# Antibody edits against a bacterial antibiotic biosynthesis monooxygenase

The binder, an antibody Fv, covered a helical stretch and an adjoining loop on the surface of a bacterial antibiotic biosynthesis monooxygenase. All structures and binding effects described here were computed, and none was measured.

Target sequence: MHEGKVHVVALFVAAPGKENELAELLESLVEPTRREAGCIRYDLLRGLPGEAGDFAFVEEWENEATLDAHSRSAHLQAVIPKVVPLLGAPANVARYRQIR

Starting design: VH: EVQLVESGGGLVQPGGSLRLSCAASGFTLRTLAMNWVRQAPGKGLEWVANIFTFINIKYYVDSVRGRFTISRDNAKNSLYLQMNSLRAEDTAVYYCARADEDRDSSGGLYFQYWGQGTLVTVSS VL: DIQMTQSPSTLSASVGDRVTITCRASQSIEDELAWYQQKPRKAPKLLIYKASTLQSGVPSRFSGSGSGTEFTLTISSLQPDDFATYYCQQTYNTLSTFGGGTKVEIK

Predicted complex (target, then binder):
Amino acid sequence: MHEGKVHVVALFVAAPGKENELAELLESLVEPTRREAGCIRYDLLRGLPGEAGDFAFVEEWENEATLDAHSRSAHLQAVIPKVVPLLGAPANVARYRQIR
Amino acid sequence: EVQLVESGGGLVQPGGSLRLSCAASGFTLRTLAMNWVRQAPGKGLEWVANIFTFINIKYYVDSVRGRFTISRDNAKNSLYLQMNSLRAEDTAVYYCARADEDRDSSGGLYFQYWGQGTLVTVSS
Amino acid sequence: DIQMTQSPSTLSASVGDRVTITCRASQSIEDELAWYQQKPRKAPKLLIYKASTLQSGVPSRFSGSGSGTEFTLTISSLQPDDFATYYCQQTYNTLSTFGGGTKVEIK
């Protein structure tokens, strides 16, 4: 059975006045995550004015198993509880297959 | 007053399935996460799974990953645990537990609110 | 996983005694430790969070101390209501772990 690559787009909206604190927490994930086995892409983006999200991650993983291992990583587990209080709307985290 | 009420426990054969529910009610501070914690007869507490508020991220203890699924229905203020491929070692009282954001801390999961528990027995 | 070793497993004491329960973590968890009390057929009750902060409504005879890897729950003068099982819990990460428990019994 062949496992294809998995892409993730995660969108975040900060609570009023928490934009910088949220950015710092999300940024702290970048380098540790890029060192994980199976991490092909892990980019943190800032939303342009007028867009729905303040921040986004665009990710690519070798397969579902490596993405699952990421979800259990020490750096992600430490940061997620701190992110939740900083959110102004529910975060959108979705998985995709590349089609082109 | 915050109340958590579990239901859905019972007797089931190995390999079977059960769905546990936890109905939440009452006013409180913003919830950080909802959790399932279990206690086998005569044994200690074991954290099983959680789901965070405002982000649909879920964590599981290794012994149940791939077999159990935690979910929530925000409109009904309800937490669920779908348990599949049940084993004898899953026999326990299952508690619903709630962690709130009532402090400026490292985001620790401190369980201030617990349900009464529901018994799951996995036996031939 | 962060392992929590709790001692003693059972403790016999009399009303009025000073009771001390110890919890050791397999790695530093800073101050992210809680203590719970559980009576038979009841849900656990949070006593102390963040190692030393007393939960609202908990009697002042309960206190917690420690950081890093070594933590202590103290009951300064044991009362009849305090005969129960006590659990520590690390919450340094999302995969919370409980200690094995300490049953405090009447001597």

Numbering runs sequentially along each chain, rather than by an antibody scheme. Binder residues are marked heavy or light, and unmarked residues belong to the target. Each trial edited the incumbent, the best design so far, and was compared with it.

## Trial 1

Heavy tyrosine 59 to asparagine was paired with heavy glycine 107 to glutamine. The CDR-H2 tyrosine had hydrogen-bonded to the Ser71 backbone and packed against Ser71 and Gln77, while the CDR-H3 glycine grazed Pro81. Computed binding went down sharply, and no reliable pose emerged. Asparagine may have been too short, or the loop may have needed glycine's flexibility.

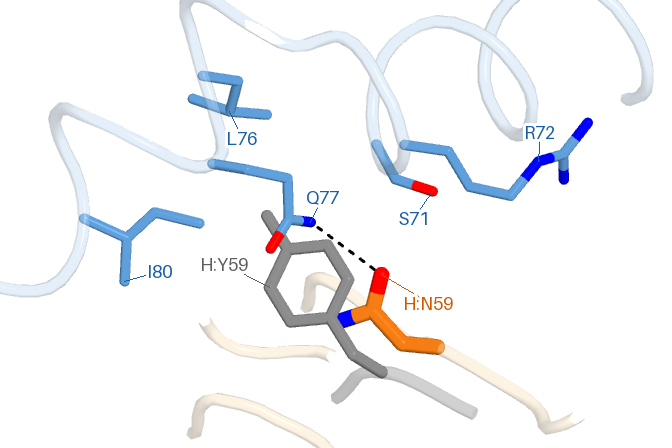
Heavy tyrosine 59 to asparagine near Ser71 and Gln77, with the old side chain gray, the new one orange and target residues blue. These views use one predicted model apiece and draw its polar contacts as dashes; the text follows the consensus of the predictions, so the two can differ.

## Trial 2

The only edit was light threonine 94 to alanine, at a CDR-L3 position resting against Gln77. Computed binding went up greatly, making this the incumbent. The alanine formed a backbone-to-backbone hydrogen bond with Gln77 and packed against both it and Pro81, although heavy Arg65 lost its salt bridge to Asp68. Removing the branched side chain probably let the loop settle closer to the helix.

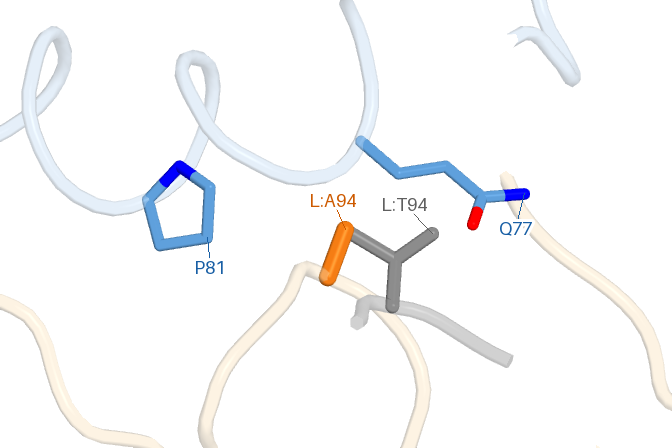
Light threonine 94 to alanine, beside Gln77 and Pro81.

## Trial 3

This trial combined heavy leucine 32 to valine with heavy isoleucine 57 to histidine. The CDR-H1 leucine had touched Val84 and Pro85, and the CDR-H2 isoleucine Ile80. The pair was far inferior by the score. The binder could not be placed confidently, so contacts offered no explanation.

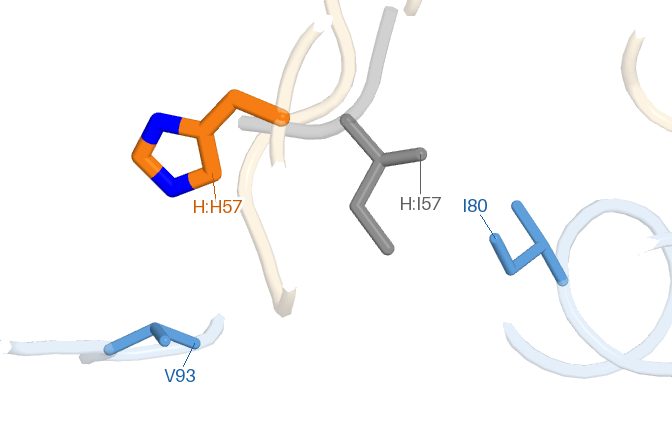
Heavy isoleucine 57 to histidine, near Ile80 and Val93.

## Trial 4

The same positions, facing Val84, Pro85 and Ile80, received heavy leucine 32 to tyrosine and heavy isoleucine 57 to methionine. Computed binding went down. The tyrosine found no stable contact, the methionine lay against Ser71 instead of Ile80, and heavy Arg30 lost its hydrogen bonds to the Val84 and Leu87 backbones. The bulky ring may have displaced CDR-H1.

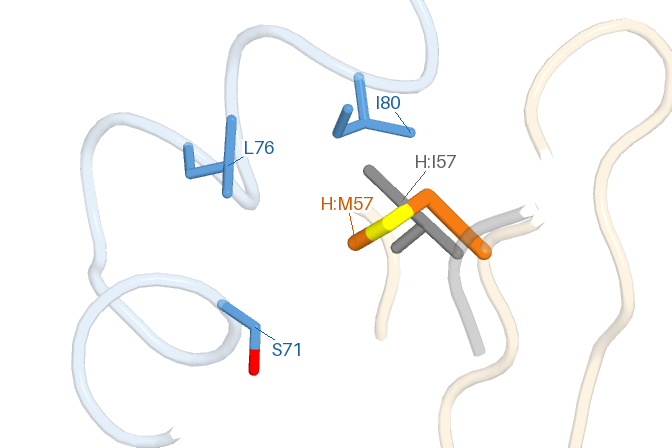
Heavy isoleucine 57 to methionine, with Ser71, Leu76 and Ile80.

## Trial 5

Heavy serine 106 to glycine accompanied light leucine 95 to glutamine. The serine had brushed Lys82, and the leucine had packed against Gln77. The result was superior by the score and became the incumbent. The glycine made no lasting contact, but the glutamine kept the packing and hydrogen-bonded to Gln77 through its backbone. Light Tyr92 also met Ala78. A closer CDR-L3 fit was a plausible cause, though neither edit was tested alone.

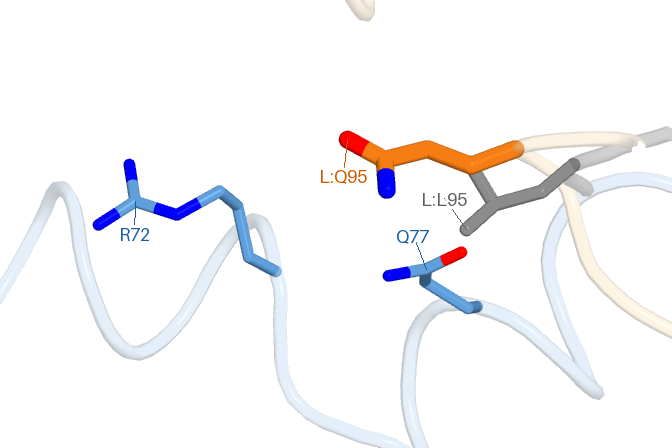
Light leucine 95 to glutamine, near Arg72 and Gln77.

## Trial 6

The edits were heavy arginine 30 to valine and light alanine 94 to glutamine. The arginine had bonded to the Val84 and Leu87 backbones, while the alanine bonded to Gln77 and packed against it and Ile80. Computed binding went down steeply, leaving no trustworthy pose. Valine's side chain cannot donate hydrogen bonds, and glutamine may have crowded a tight site.

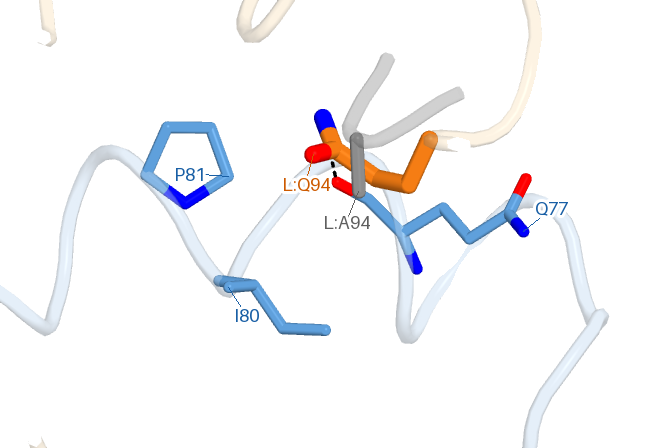
Light alanine 94 to glutamine, among Gln77, Ile80 and Pro81.

## Trial 7

Heavy leucine 32 to glutamate came with heavy glutamate 101 to leucine. The old leucine had contacted Pro81 and Val84, and the old glutamate, in CDR-H3, Pro85. Computed binding went up, and both edits entered the incumbent. Heavy Glu32 only skimmed Val84, whereas heavy Leu101 and heavy Thr31 now packed against both Val84 and Pro85. Trading charge for hydrocarbon at heavy 101 probably suited that nonpolar patch, although the edits were not separated.

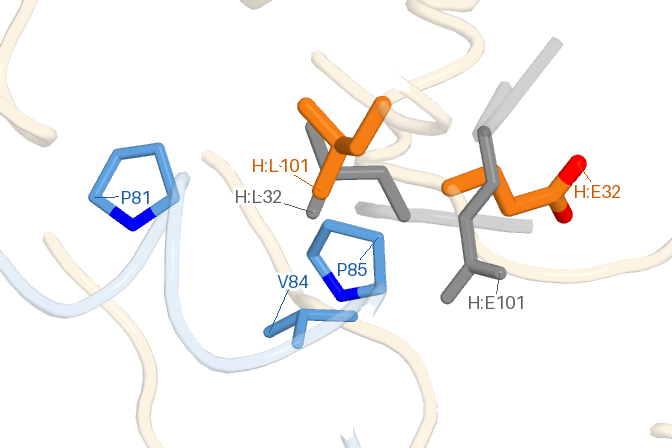
Heavy glutamate 101 to leucine and heavy leucine 32 to glutamate, by Pro81, Val84 and Pro85.

## Trial 8

Heavy aspartate 104 to glutamate lengthened a CDR-H3 side chain that formed a salt bridge with Lys18. Computed binding was essentially unchanged, so the incumbent stayed. The bridge persisted, suggesting that flexible Lys18 accommodated either acid.

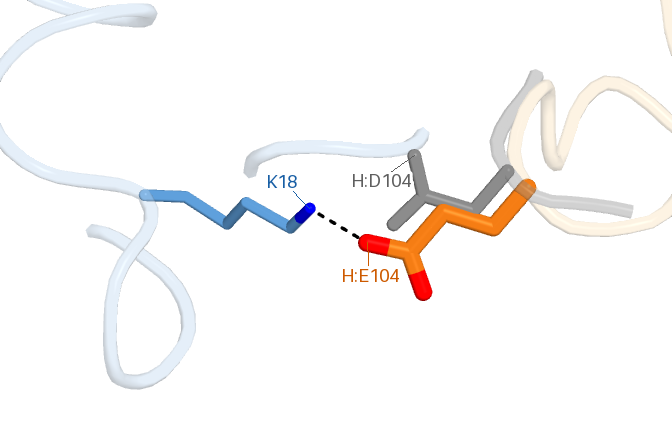
Heavy aspartate 104 to glutamate, opposite Lys18.

## Trial 9

Heavy glutamate 32 to valine was tried with light tyrosine 92 to valine. The glutamate had skimmed Val84, and the tyrosine had rested on Ala78. This design was inferior by the score. The heavy valine held no contact, and the light one scarcely reached Gln77 and Ala78. Heavy Ile55 also left Val84 and Leu87 for Ala91. Shorter side chains may have loosened the fit.

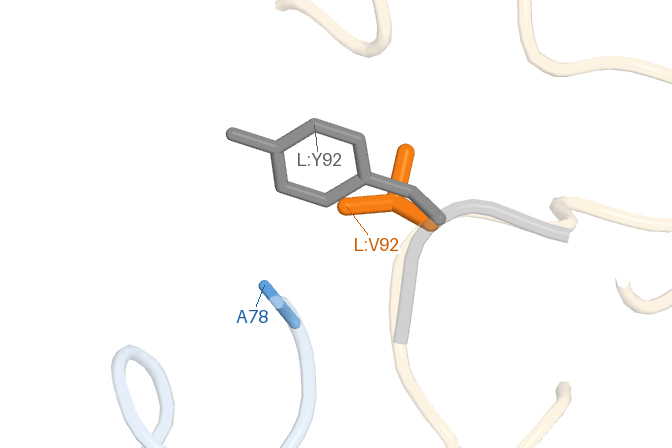
Light tyrosine 92 to valine, beside Ala78.

## Trial 10

Heavy phenylalanine 52 to tryptophan joined light glutamine 95 to asparagine. The CDR-H2 phenylalanine had covered Ile80, Pro81 and Val84, and the glutamine by now held Gln77 through packing and two hydrogen bonds. Computed binding went down. Tryptophan covered the same residues, but asparagine kept only its side-chain bond, and heavy Thr31 and heavy Leu101 lost Pro85. The larger ring or shorter amide may have shifted the binder.

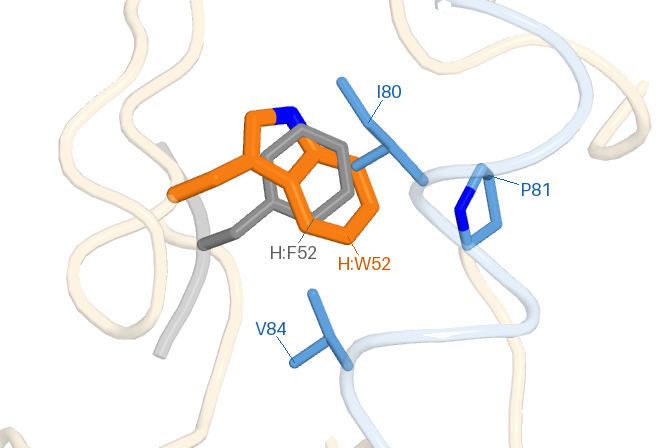
Heavy phenylalanine 52 to tryptophan, over Ile80, Pro81 and Val84.

## Trial 11

Next came heavy threonine 31 to valine and heavy leucine 109 to phenylalanine. The threonine had touched Val84 and Pro85, and the CDR-H3 leucine Pro81. The design was about level by the score and was not kept. Both replacements preserved those contacts, suggesting some tolerance for nonpolar substitutes. Heavy Arg103 gained a salt bridge to Glu21 but approached the like-charged Lys18.

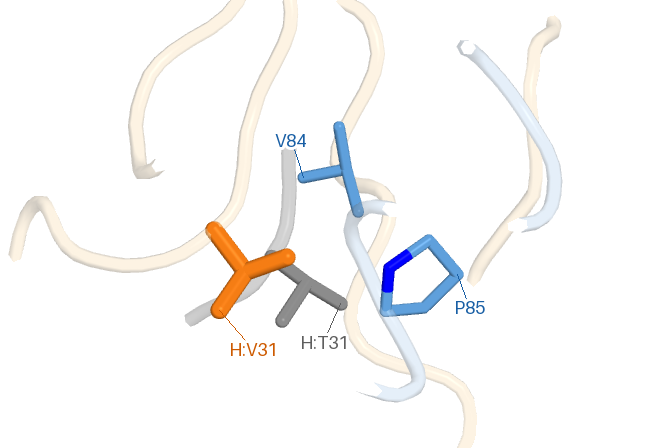
Heavy threonine 31 to valine, against Val84 and Pro85.

## Trial 12

Heavy leucine 101 to isoleucine was combined with light glutamate 32 to phenylalanine. The leucine had packed on Val84 and Pro85, and the CDR-L1 glutamate had grazed Lys82. Computed binding went down by a wide margin. Isoleucine retained both partners, phenylalanine packed against Lys82, and light Glu30 gained a salt bridge to that lysine. However, heavy Thr31 lost Val84 and Pro85, and heavy Phe52 lost Pro81, so disturbed nonpolar packing may have outweighed the gains.

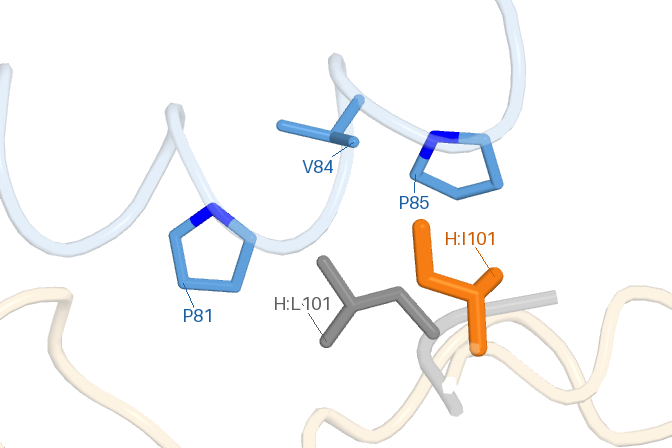
Heavy leucine 101 to isoleucine, near Pro81, Val84 and Pro85.

## Trial 13

This trial made two CDR-H2 edits, heavy phenylalanine 52 to serine and heavy tyrosine 59 to glutamate. The phenylalanine had spanned Ile80, Pro81 and Val84, while the tyrosine bonded to Ser71 and leaned on Gln77. Far inferior by the score, the design yielded no dependable pose. Losing both rings probably removed too much packing surface.

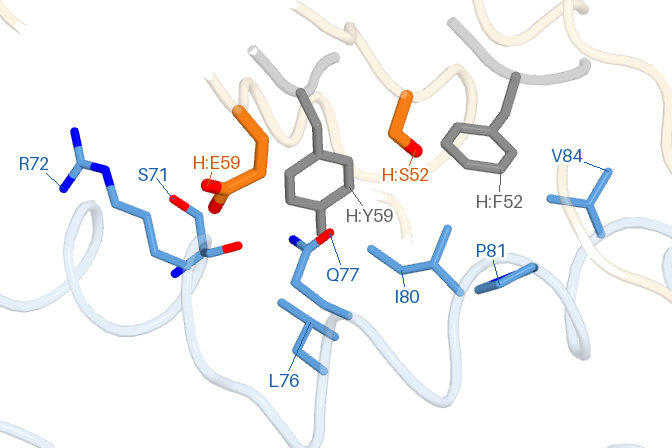
Heavy tyrosine 59 to glutamate and heavy phenylalanine 52 to serine, along Ser71, Gln77, Ile80, Pro81 and Val84.

## Trial 14

Heavy threonine 53 to tryptophan was paired with heavy phenylalanine 54 to valine. The threonine had brushed Val84, while the phenylalanine touched Leu87, Ala89 and Pro90 and made a backbone-to-backbone bond with Ala91. Computed binding held about steady, and the incumbent remained. Valine kept that bond and packed against Val84 and Leu87. Tryptophan took over Pro90, perhaps compensating for the lost ring.

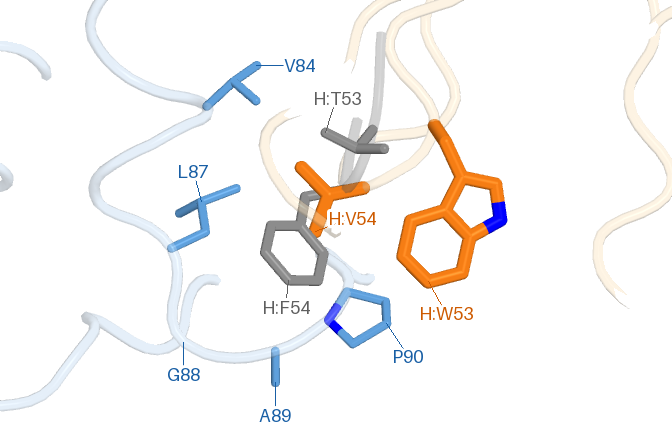
Heavy phenylalanine 54 to valine and heavy threonine 53 to tryptophan, near Val84, Leu87, Ala89 and Pro90.

## Trial 15

Heavy isoleucine 57 to asparagine came with heavy tyrosine 59 to serine. The isoleucine had lightly touched Ser71, Leu76 and Ile80, and the tyrosine had engaged Ser71 and Gln77. Computed binding went down substantially. Asparagine packed against Ile80, but serine lost the Ser71 bond and hardly reached Gln77. With trials 1 and 13, this suggested that tyrosine's reach mattered, though it was never replaced alone.

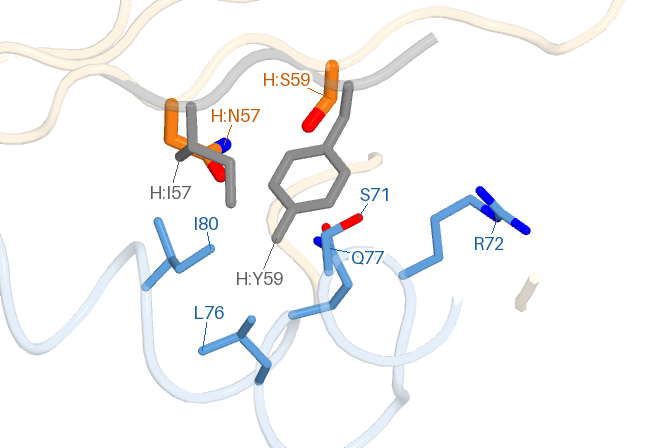
Heavy tyrosine 59 to serine and heavy isoleucine 57 to asparagine, near Ser71, Leu76, Gln77 and Ile80.

## Trial 16

Heavy leucine 109 to phenylalanine returned, now with light asparagine 93 to tyrosine. The old residues had contacted Pro81 and Gln77, respectively. The pair roughly tied by the score and was set aside. Phenylalanine kept Pro81, and tyrosine spread across Ala74, Gln77 and Ala78. The contacts did not explain why broader coverage brought no gain.

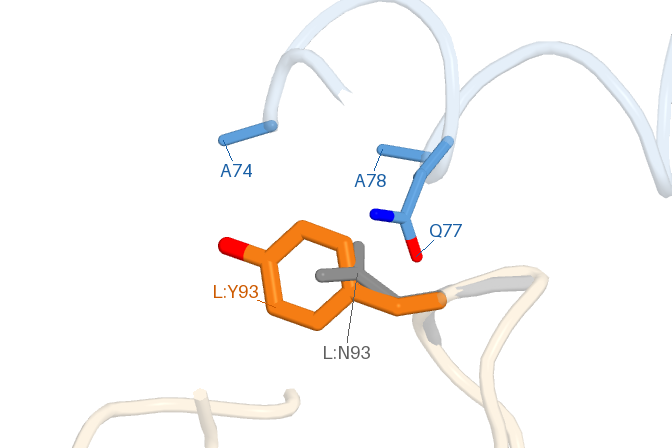
Light asparagine 93 to tyrosine, alongside Ala74, Gln77 and Ala78.

## Trial 17

Heavy isoleucine 55 to valine accompanied light glutamine 95 to glycine. The CDR-H2 isoleucine had packed against Ile80, Val84 and Leu87, and the glutamine had packed against and doubly bonded Gln77. Computed binding went down. Valine retained only Val84, and glycine only the backbone bond. Either truncation could have accounted for the decline.

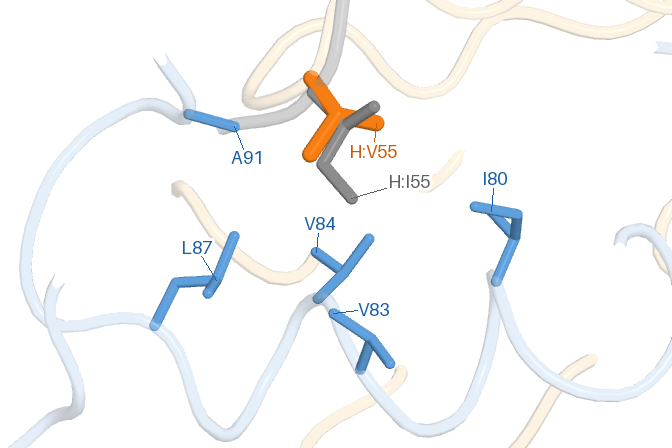
Heavy isoleucine 55 to valine, near Ile80, Val84 and Leu87.

## The final design and what the target favors

The best design came from trial 7. It had a confidently predicted interface and was far superior to the start by the score. It carried light threonine 94 to alanine, light leucine 95 to glutamine, heavy serine 106 to glycine, heavy leucine 32 to glutamate and heavy glutamate 101 to leucine.

Final design: VH: EVQLVESGGGLVQPGGSLRLSCAASGFTLRTEAMNWVRQAPGKGLEWVANIFTFINIKYYVDSVRGRFTISRDNAKNSLYLQMNSLRAEDTAVYYCARADLDRDSGGGLYFQYWGQGTLVTVSS VL: DIQMTQSPSTLSASVGDRVTITCRASQSIEDELAWYQQKPRKAPKLLIYKASTLQSGVPSRFSGSGSGTEFTLTISSLQPDDFATYYCQQTYNAQSTFGGGTKVEIK

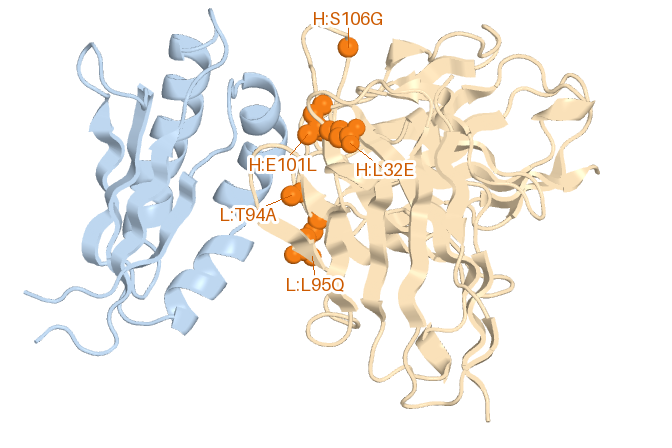
The final complex, with the target pale blue, the binder pale orange and side chains that differ from the start as orange spheres.

The predictions favored nonpolar cover over Ile80, Pro81, Val84, Pro85 and Leu87, supplied chiefly by heavy Phe52, heavy Ile55 and heavy Leu101, with help from heavy Thr31 and heavy Leu109. At Gln77 they favored a small side chain at light 94, the only gain traced to a single edit, and glutamine at light 95 for packing and hydrogen bonding. Heavy Tyr59 reached the Ser71 backbone, heavy 54 paired its backbone with Ala91, and either acid at heavy 104 served Lys18.

They disfavored designs that stripped the ring from heavy 52, heavy 59 or light 92, enlarged light 94, or shortened heavy 55 or light 95, although each warning rested on paired edits. Extra contacts at the rim brought no predicted benefit when the central packing suffered.